# A nanobody on the helical surface of ENY2

The surface of the transcription and mRNA export factor ENY2 that this nanobody covers is largely helical, with hydrophobic side chains bordered by polar and charged ones.

Target sequence: MSREQNNTIRNSINAKLIETGERERLREALQLKLVECGWTKEVTAHCQEIVKKRGFENISIDELVAELVPKSRALVPNQVKKELLESIRLFLAKQNNL

Starting nanobody: QVQLQESGGGLVQAGGSLRLSCAASGNILMILISGWYRQAPGKERELVAGILSDSLSNYADSVKGRFTISRDNAKNTVYLQMNSLKPEDTAVYYCAVLVLVADVPDLITVYWGQGTQVTVSS

The predicted pose of the binder on its target:
């Protein structure tokens, strides 16, 4: 499949997610799962540790984001990732009878 | 997307007070850090006050005892109460928020306000 064909398919899928409201539904479900599994608390604790050790005045907000992003991604449980991917898969199957 | 609405700036005489507000709206799971920064002409942007999600705060030495940062988590709003204002406090003040979002690919994002002018006349 050509790169142009892949881009066209990806844009069609994203447009379908948006027009059906599924993107918003998936976003809300992900937010709830991340709160329930304690992800927000863990990221907050890591941020507090960095700020307390270095001080607000000694770390730029860009540097803080650069340190937090990899940790925040690593802290997402694999089960949450699997559930999100399965939800997307099921949506796509309904839209394309796959 | 997150949008920041800043208000409360203006012209005030030395010794006066202003209260800056910054309300965040949009796709926000949690505001982790809120801060106020300022930039005077010819100077670099500097942190004025910052606050973490559970009331841990810090202030630039030049504003300690005069400025108070606070937040209302239910409204996603951060405030800067500025008392005993001095001409050297004159600057553009910027709100910044570090937010937790669940909008793949980004889980954490920073947003900046457009800035509000504070002018303190002698």
């Amino acid at each position: 499949m050509s790169r142009e064909q892949n881009n066209t398919i990806r844009n069609s899928i994203n447009a379908k997610l948006i027009e059906t409201g599924e993107r918003e539904r998936l976003r809300e479900a992900l937010q709830l799962k991340l709160v329930e599994c304690g992800w927000t608390k863990e990221v907050t604790a890591h941020c507090q540790e960095i700020v307390k050790k270095r001080g607000f005045e000694n770390i730029s907000i860009d540097e803080l984001v650069a340190e937090l992003v990899p940790k925040s991604r690593a802290l997402v449980p694999n089960q949450v990732k699997k559930e999100l991917l399965e939800s997307i898969r099921l949506f796509l199957a309904k839209q394309n009878n796959l | 997307q997150v949008q920041l609405q800043e208000s409360g700036g203006g012209l005030v005489q030395a010794g006066g007070s202003l209260r800056l507000s910054c309300a965040a709206s949009g796709n926000i799971l949690m505001i982790l850090i809120s801060g106020w920064y300022r930039q005077a002409p010819g100077k670099e942007r500097e942190l004025v006050a910052g606050i973490l999600s559970d009331s841990l705060s810090n202030y630039a030495d030049s504003v300690k005892g005069r400025f108070t940062i606070s937040r209302d988590n239910a409204k996603n709003t951060v405030y800067l109460q500025m008392n005993s204002l001095k001409p050297e406090d004159t600057a553009v003040y910027y709100c910044a928020v570090l937010v937790l979002v669940a909008d793949v690919p980004d889980l954490i994002t920073v947003y900046w306000g457009q800035g509000t002018q504070v002018t303190v006349s002698s």

Numbering runs sequentially along each chain, without an antibody scheme. Target Trp39, Val43, Cys47, Phe56, Ile61, Leu64, Val65 and Leu68 form the nonpolar surface, met mostly by the binder's CDR1 and CDR3 loops, while CDR2 lies against target Gln48 and Lys52.

All structures and outcomes here come from computation, with no affinity measured. Each mutant is compared with the parent, the best design up to that point.

## Leu32Met + Ser57Leu + Leu100Val

Binder Leu32 packs against target Thr44 and Cys47, Ser57 grazes Phe56, and Leu100 covers Trp39, Thr40 and Val43. Against the parent, this mutant loses on predicted affinity. Met32 trades target Thr44 for Val43, Leu57 remains peripheral, and Val100 keeps only Trp39. Valine's shorter reach may contribute, although no change is isolated.

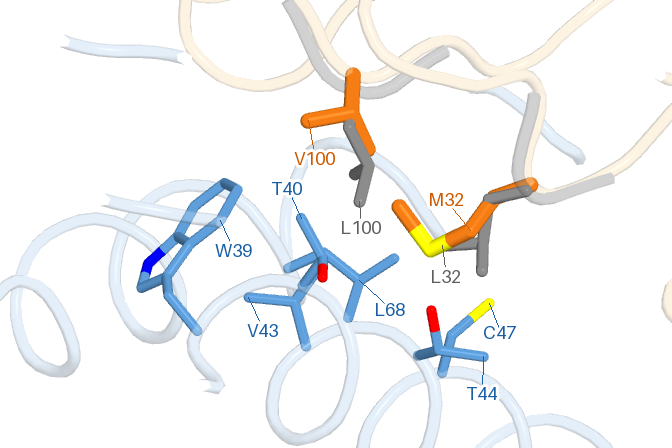
Leu32Met + Leu100Val near target Trp39, Val43 and Cys47, with old side chains gray, new ones orange and target residues blue. Only one of the repeated predictions is pictured each time, with dashes for its possible hydrogen bonds; the text follows the consensus of the predictions, so the two can differ.

## Leu100Thr + Ala102Pro

Binder Leu100 spans target Trp39, Thr40 and Val43, and Ala102 meets Leu30 and Gln31. The pair seems not to matter for predicted binding, and the parent stays. Thr100 retains only target Trp39, but Pro102 adds packing and a backbone hydrogen bond to target Arg27, perhaps offsetting that loss.

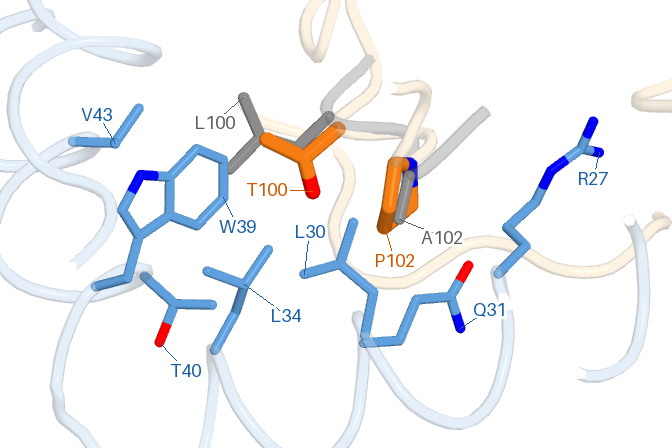
Leu100Thr + Ala102Pro near target Arg27, Gln31 and Trp39.

## Ile28Leu + Leu100Val

Binder Ile28 only brushes target Gln31, whereas Leu100 rests on Trp39, Thr40 and Val43. With these changes, the binder is predicted to hold the target less firmly. Leu28 stays marginal, Val100 again keeps only target Trp39, and binder Leu98 loses target Val65 and Leu68. Thinner hydrophobic packing is a plausible cause.

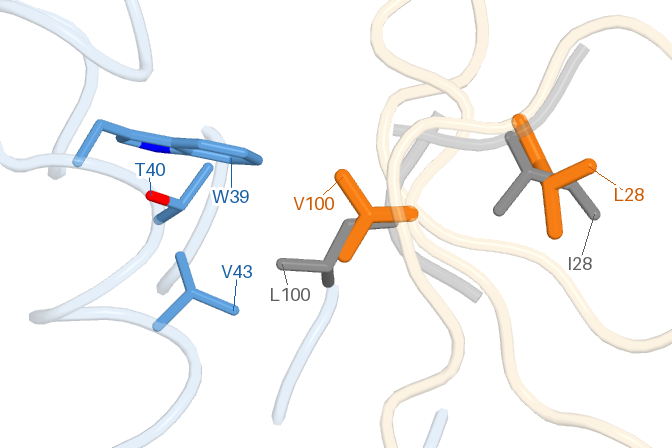
Ile28Leu + Leu100Val with target Trp39, Thr40 and Val43.

## Ile108Phe

Binder Ile108, in CDR3, lies against target Leu68 and Ser72. The mutant loses heavily to the parent on predicted affinity. Phe108 reaches further, adding target Val43, Val65 and Val69, but binder Leu98, Leu100 and Ala102 each give up a contact. The ring probably crowds the rest of the loop.

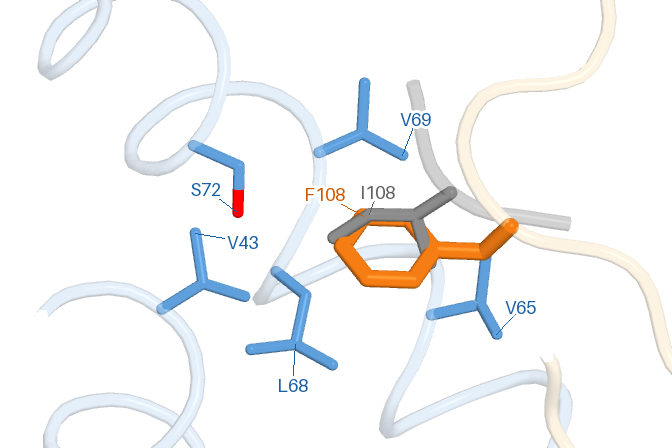
Ile108Phe among target Val43, Val65, Leu68, Val69 and Ser72.

## Gly50His + Val110Pro

Binder Gly50 scarcely meets target Phe56, and Val110 packs against Ile61 and Val65. Together the changes seem to hurt predicted binding severely. His50 hydrogen-bonds to the backbone of target Ile59, but Pro110 loses Ile61 and binder Ile33 leaves target Phe56. Either histidine's bulk or proline's backbone constraint could disturb the fit.

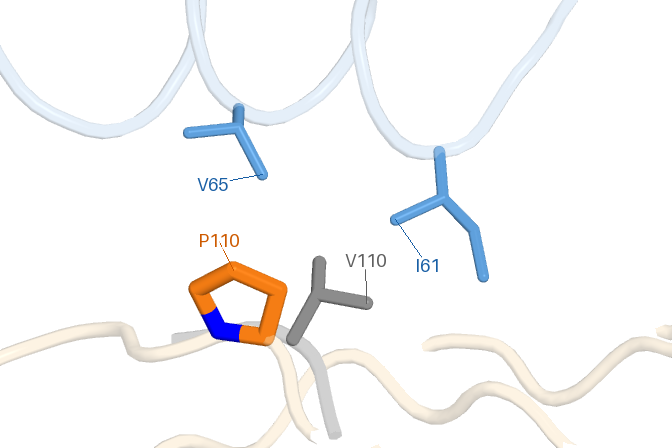
Val110Pro beside target Ile61 and Val65.

## Gly50Arg + Ala96Asp + Leu100Asn

Binder Gly50 and Ala96 lie at the fringe of target Phe56 and Ile61, respectively, and Leu100 covers Trp39, Thr40 and Val43. This mutant is expected to hold the target less firmly. Arg50 packs against target Phe56 and hydrogen-bonds to its backbone and that of Ile59, Asp96 stays marginal, and Asn100 keeps only Trp39. The new bonds apparently cannot repay the lost nonpolar packing.

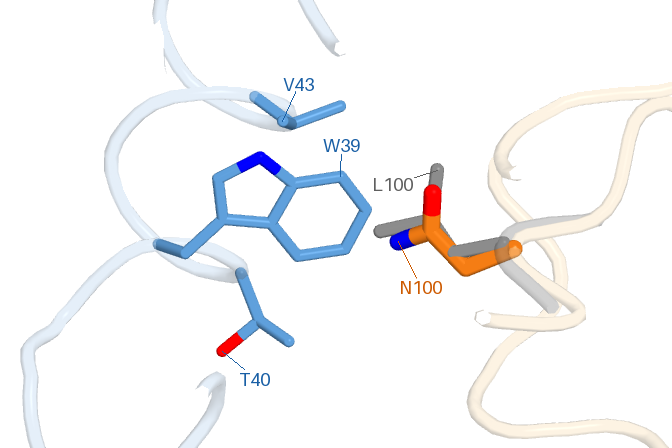
Leu100Asn beside target Trp39, Thr40 and Val43.

## Leu98Asp

Binder Leu98 nestles among target Ile61, Leu64, Val65 and Leu68. Against the parent, the mutant loses by a wide margin on predicted affinity. No reliable bound arrangement emerges, so its contacts cannot be described. Burying a carboxylate among aliphatic side chains would strip it of water without offering a partner, which probably explains the result.

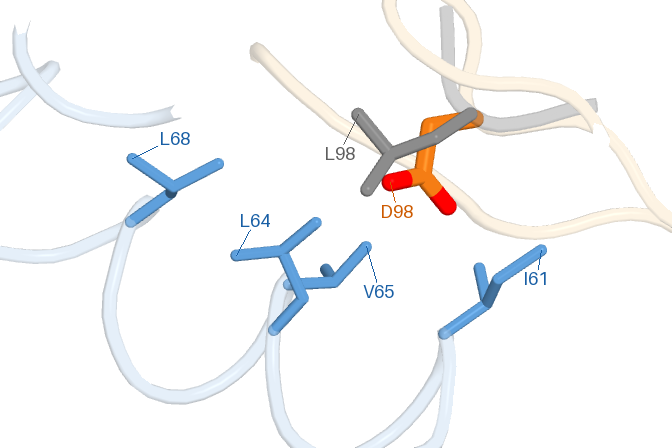
Leu98Asp with target Ile61, Leu64, Val65 and Leu68.

## Leu32Arg + Asp54His

Binder Leu32 contacts target Thr44 and Cys47, while Asp54 hydrogen-bonds to Gln48. The pair seems to hurt predicted binding greatly. Arg32 keeps only target Thr44, His54 finds no stable partner, and binder Leu52 leaves target Val51. A charge near the nonpolar surface, the missing hydrogen bond, or both may be responsible.

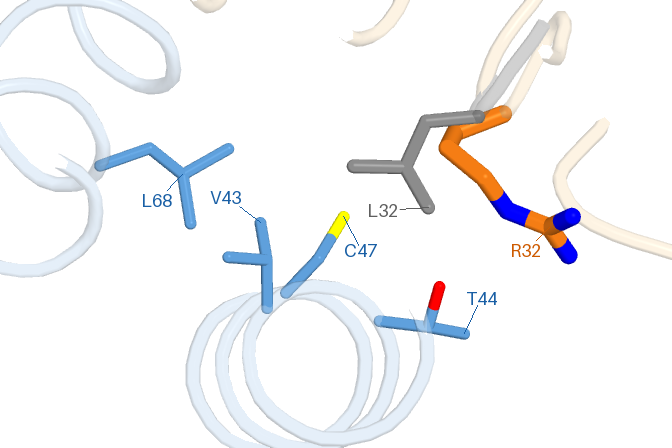
Leu32Arg near target Thr44 and Cys47.

## Met30Lys

Binder Met30, in CDR1, makes glancing contact with target Thr40 and Thr44. With Met30Lys, the binder is predicted to hold the target more firmly, and this mutant becomes the parent. Lys30 packs against both threonines, although binder Asn27 loses its hydrogen bond to target Arg27. Lysine may suit this edge by laying its aliphatic stem on the helix while its charge stays solvated.

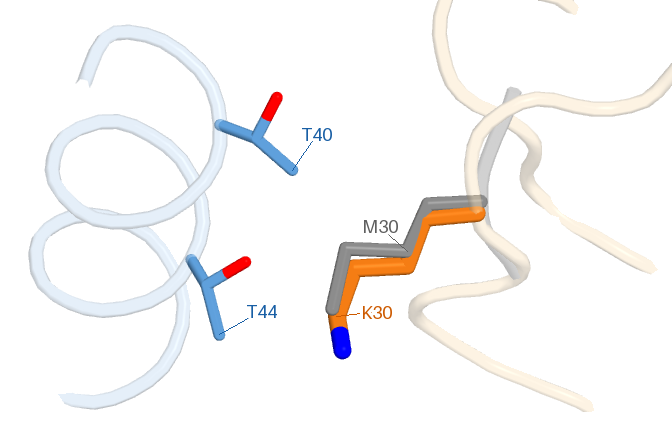
Met30Lys beside target Thr40 and Thr44.

## Leu32Gln + Leu100Trp

Binder Leu32 rests on target Thr44 and Cys47, and Leu100 now meets Trp39 and Val43. The mutant loses to the parent on predicted affinity. Both new residues hydrogen-bond to target Thr44, and Trp100 spreads as far as Cys47 and Leu68. However, binder Lys30 leaves both threonines and Leu98 loses target Leu64, suggesting that the new contacts displace useful ones.

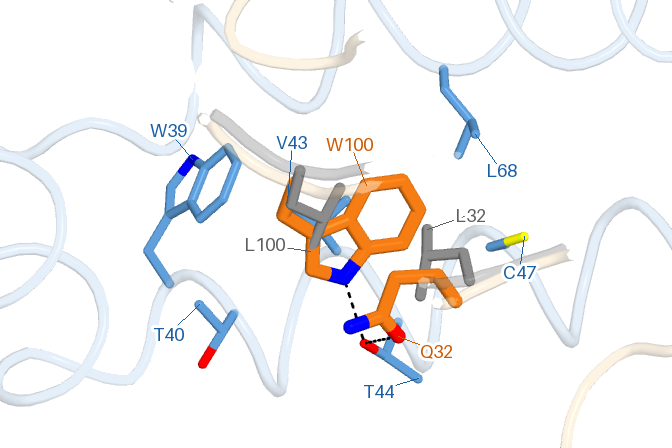
Leu32Gln + Leu100Trp near target Trp39, Thr44, Cys47 and Leu68.

## Leu56Thr + Ile108Val

In the current parent, binder Leu56 contacts target Val51, and Ile108 meets Val65, Leu68 and Val69. The changes seem to help predicted binding, and both are carried forward. Thr56 only skims target Lys52 and Val108 keeps just Leu68, but binder Asp54 gains a salt bridge to target Lys52, and the backbone of binder Pro105 hydrogen-bonds to target Arg73. Smaller side chains may let the loops settle, though neither change can be credited alone.

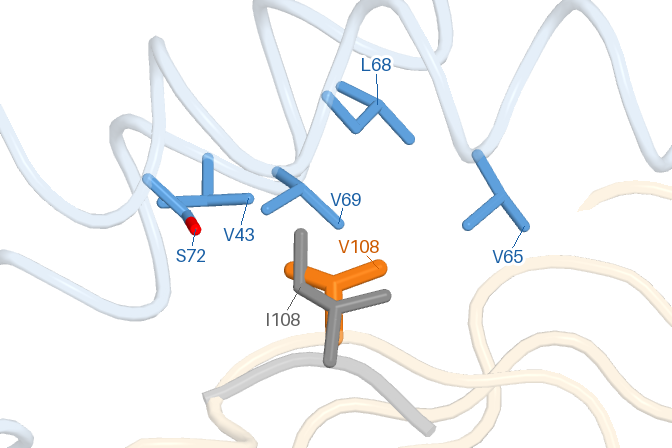
Ile108Val near target Val65, Leu68 and Val69.

## Ile33Leu

Binder Ile33 lies among target Cys47, Phe56 and Leu64. With leucine here, the binder is expected to hold the target about as firmly, and the parent stays. Leu33 keeps only target Phe56, and binder Leu98 loses target Ile61 and Leu68. The contacts do not explain why this costs so little.

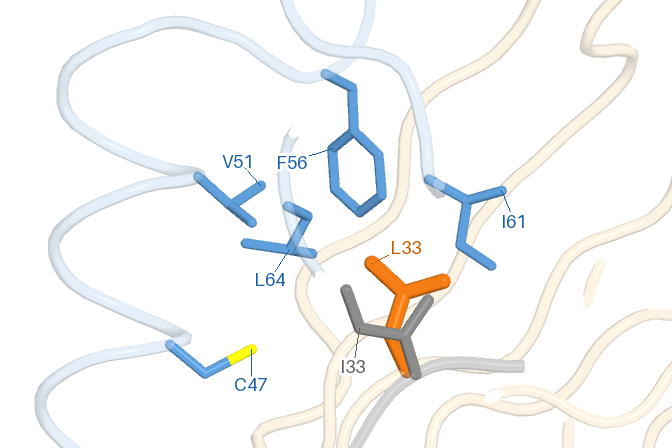
Ile33Leu among target Cys47, Phe56 and Leu64.

## Leu29Ile + Asn58Gly + Val104Leu

Binder Leu29 packs against target Gln31, Val35 and Trp39, Asn58 meets Phe56, and Val104 grazes Arg23 and Leu30. This mutant wins on predicted affinity and becomes the parent. Ile29 contacts target Gln31 and Thr40, Gly58 largely releases Phe56, and Leu104 packs against Leu30 while its backbone hydrogen-bonds to Arg23. Binder Leu52 also regains target Gln48. The benefit may be spread across the loops.

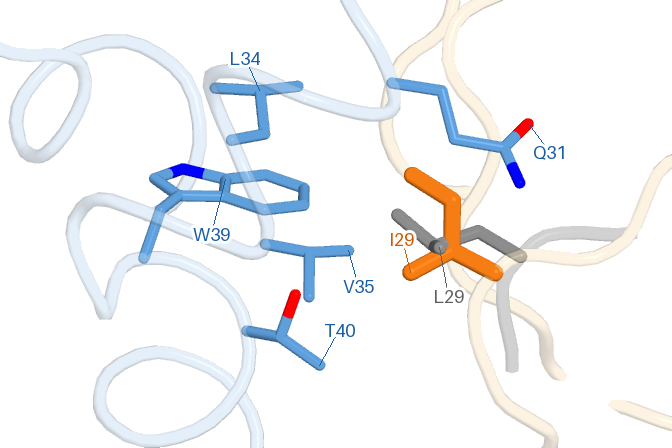
Leu29Ile near target Gln31, Val35, Trp39 and Thr40.

## Thr56Leu + Gly58Ser + Leu104Gly

Binder Thr56 contacts target Lys52, Gly58 skims Phe56, and Leu104 engages Arg23 and Leu30. The combination seems to make little difference to predicted binding and is not retained. Leu56 and Gly104 barely reach the target, while Ser58 packs against target Phe56 and binder Asp106 forms a salt bridge with target Arg73. These gains may compensate, so leucine at binder position 104 appears replaceable.

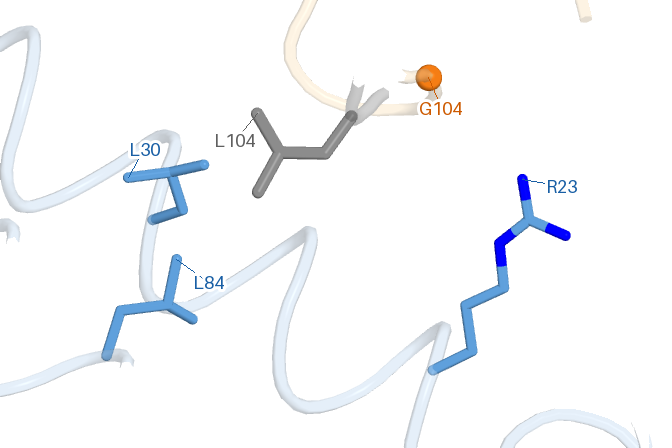
Leu104Gly near target Arg23 and Leu30.

## Ile33Leu in a later parent

Binder Ile33 now contacts target Cys47 and Leu64. With Ile33Leu, the modelled hold on the target is about as firm, and isoleucine stays. Leu33 meets target Phe56 instead, and binder Val110 recovers target Val65. The site apparently accepts either isomer.

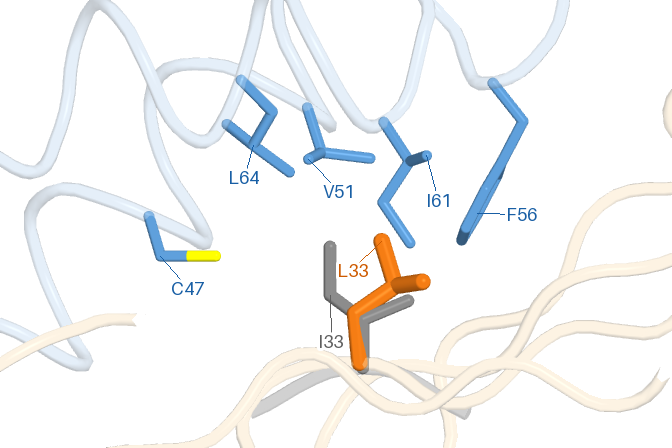
Ile33Leu with target Cys47, Phe56 and Leu64.

## Leu98Phe + Leu104Pro

Binder Leu98 packs against target Ile61, Leu64, Val65 and Leu68, while Leu104 meets Leu30 and hydrogen-bonds to Arg23. The mutant loses to the parent on predicted affinity. Phe98 misses target Leu68, and Pro104 keeps Leu30 but loses the hydrogen bond. Since the mutant with glycine at 104 also lacks that bond yet ties, the ring's fit or proline's rigidity is the likelier cause.

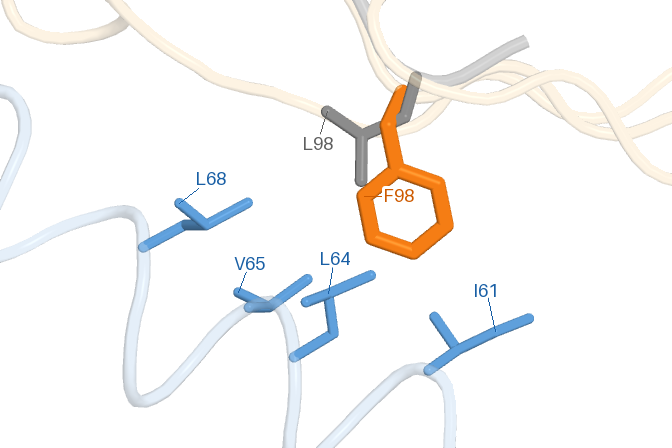
Leu98Phe among target Ile61, Leu64, Val65 and Leu68.

## The resulting design and its target

The best design carries Leu29Ile + Met30Lys + Leu56Thr + Asn58Gly + Val104Leu + Ile108Val. Its modelled interface is confident, and its predicted binding is far better than that of the starting nanobody.

Final sequence: QVQLQESGGGLVQAGGSLRLSCAASGNIIKILISGWYRQAPGKERELVAGILSDSTSGYADSVKGRFTISRDNAKNTVYLQMNSLKPEDTAVYYCAVLVLVADLPDLVTVYWGQGTQVTVSS

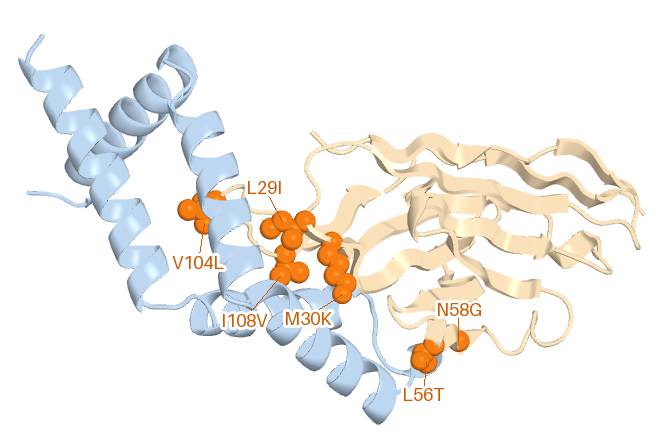
The final complex, with ENY2 pale blue, the binder pale orange and side chains that differ from the start as orange spheres.

The predictions favor medium-sized aliphatic side chains over the nonpolar surface. Binder Leu98 fills the patch of target Ile61, Leu64, Val65 and Leu68, flanked by valines at binder positions 108 and 110. Binder Leu100 covers target Trp39 and Val43, and Leu32 meets Cys47, although neither leucine is changed in isolation. Binder position 33 accepts isoleucine or leucine.

At the rim, the favored design places Lys30 along target Thr40, pairs binder Asp54 and Asp103 with target Lys52 and Arg23, and offers backbone hydrogen bonds to target Arg23 and Arg73. The predictions argue most clearly against aspartate at binder position 98 and phenylalanine at 108. More tentatively, they disfavor bulk at 50, charge at 32, aromatic rings at 98 and 100, and proline at 110. Extra contacts are a poor bargain when they unseat neighboring residues.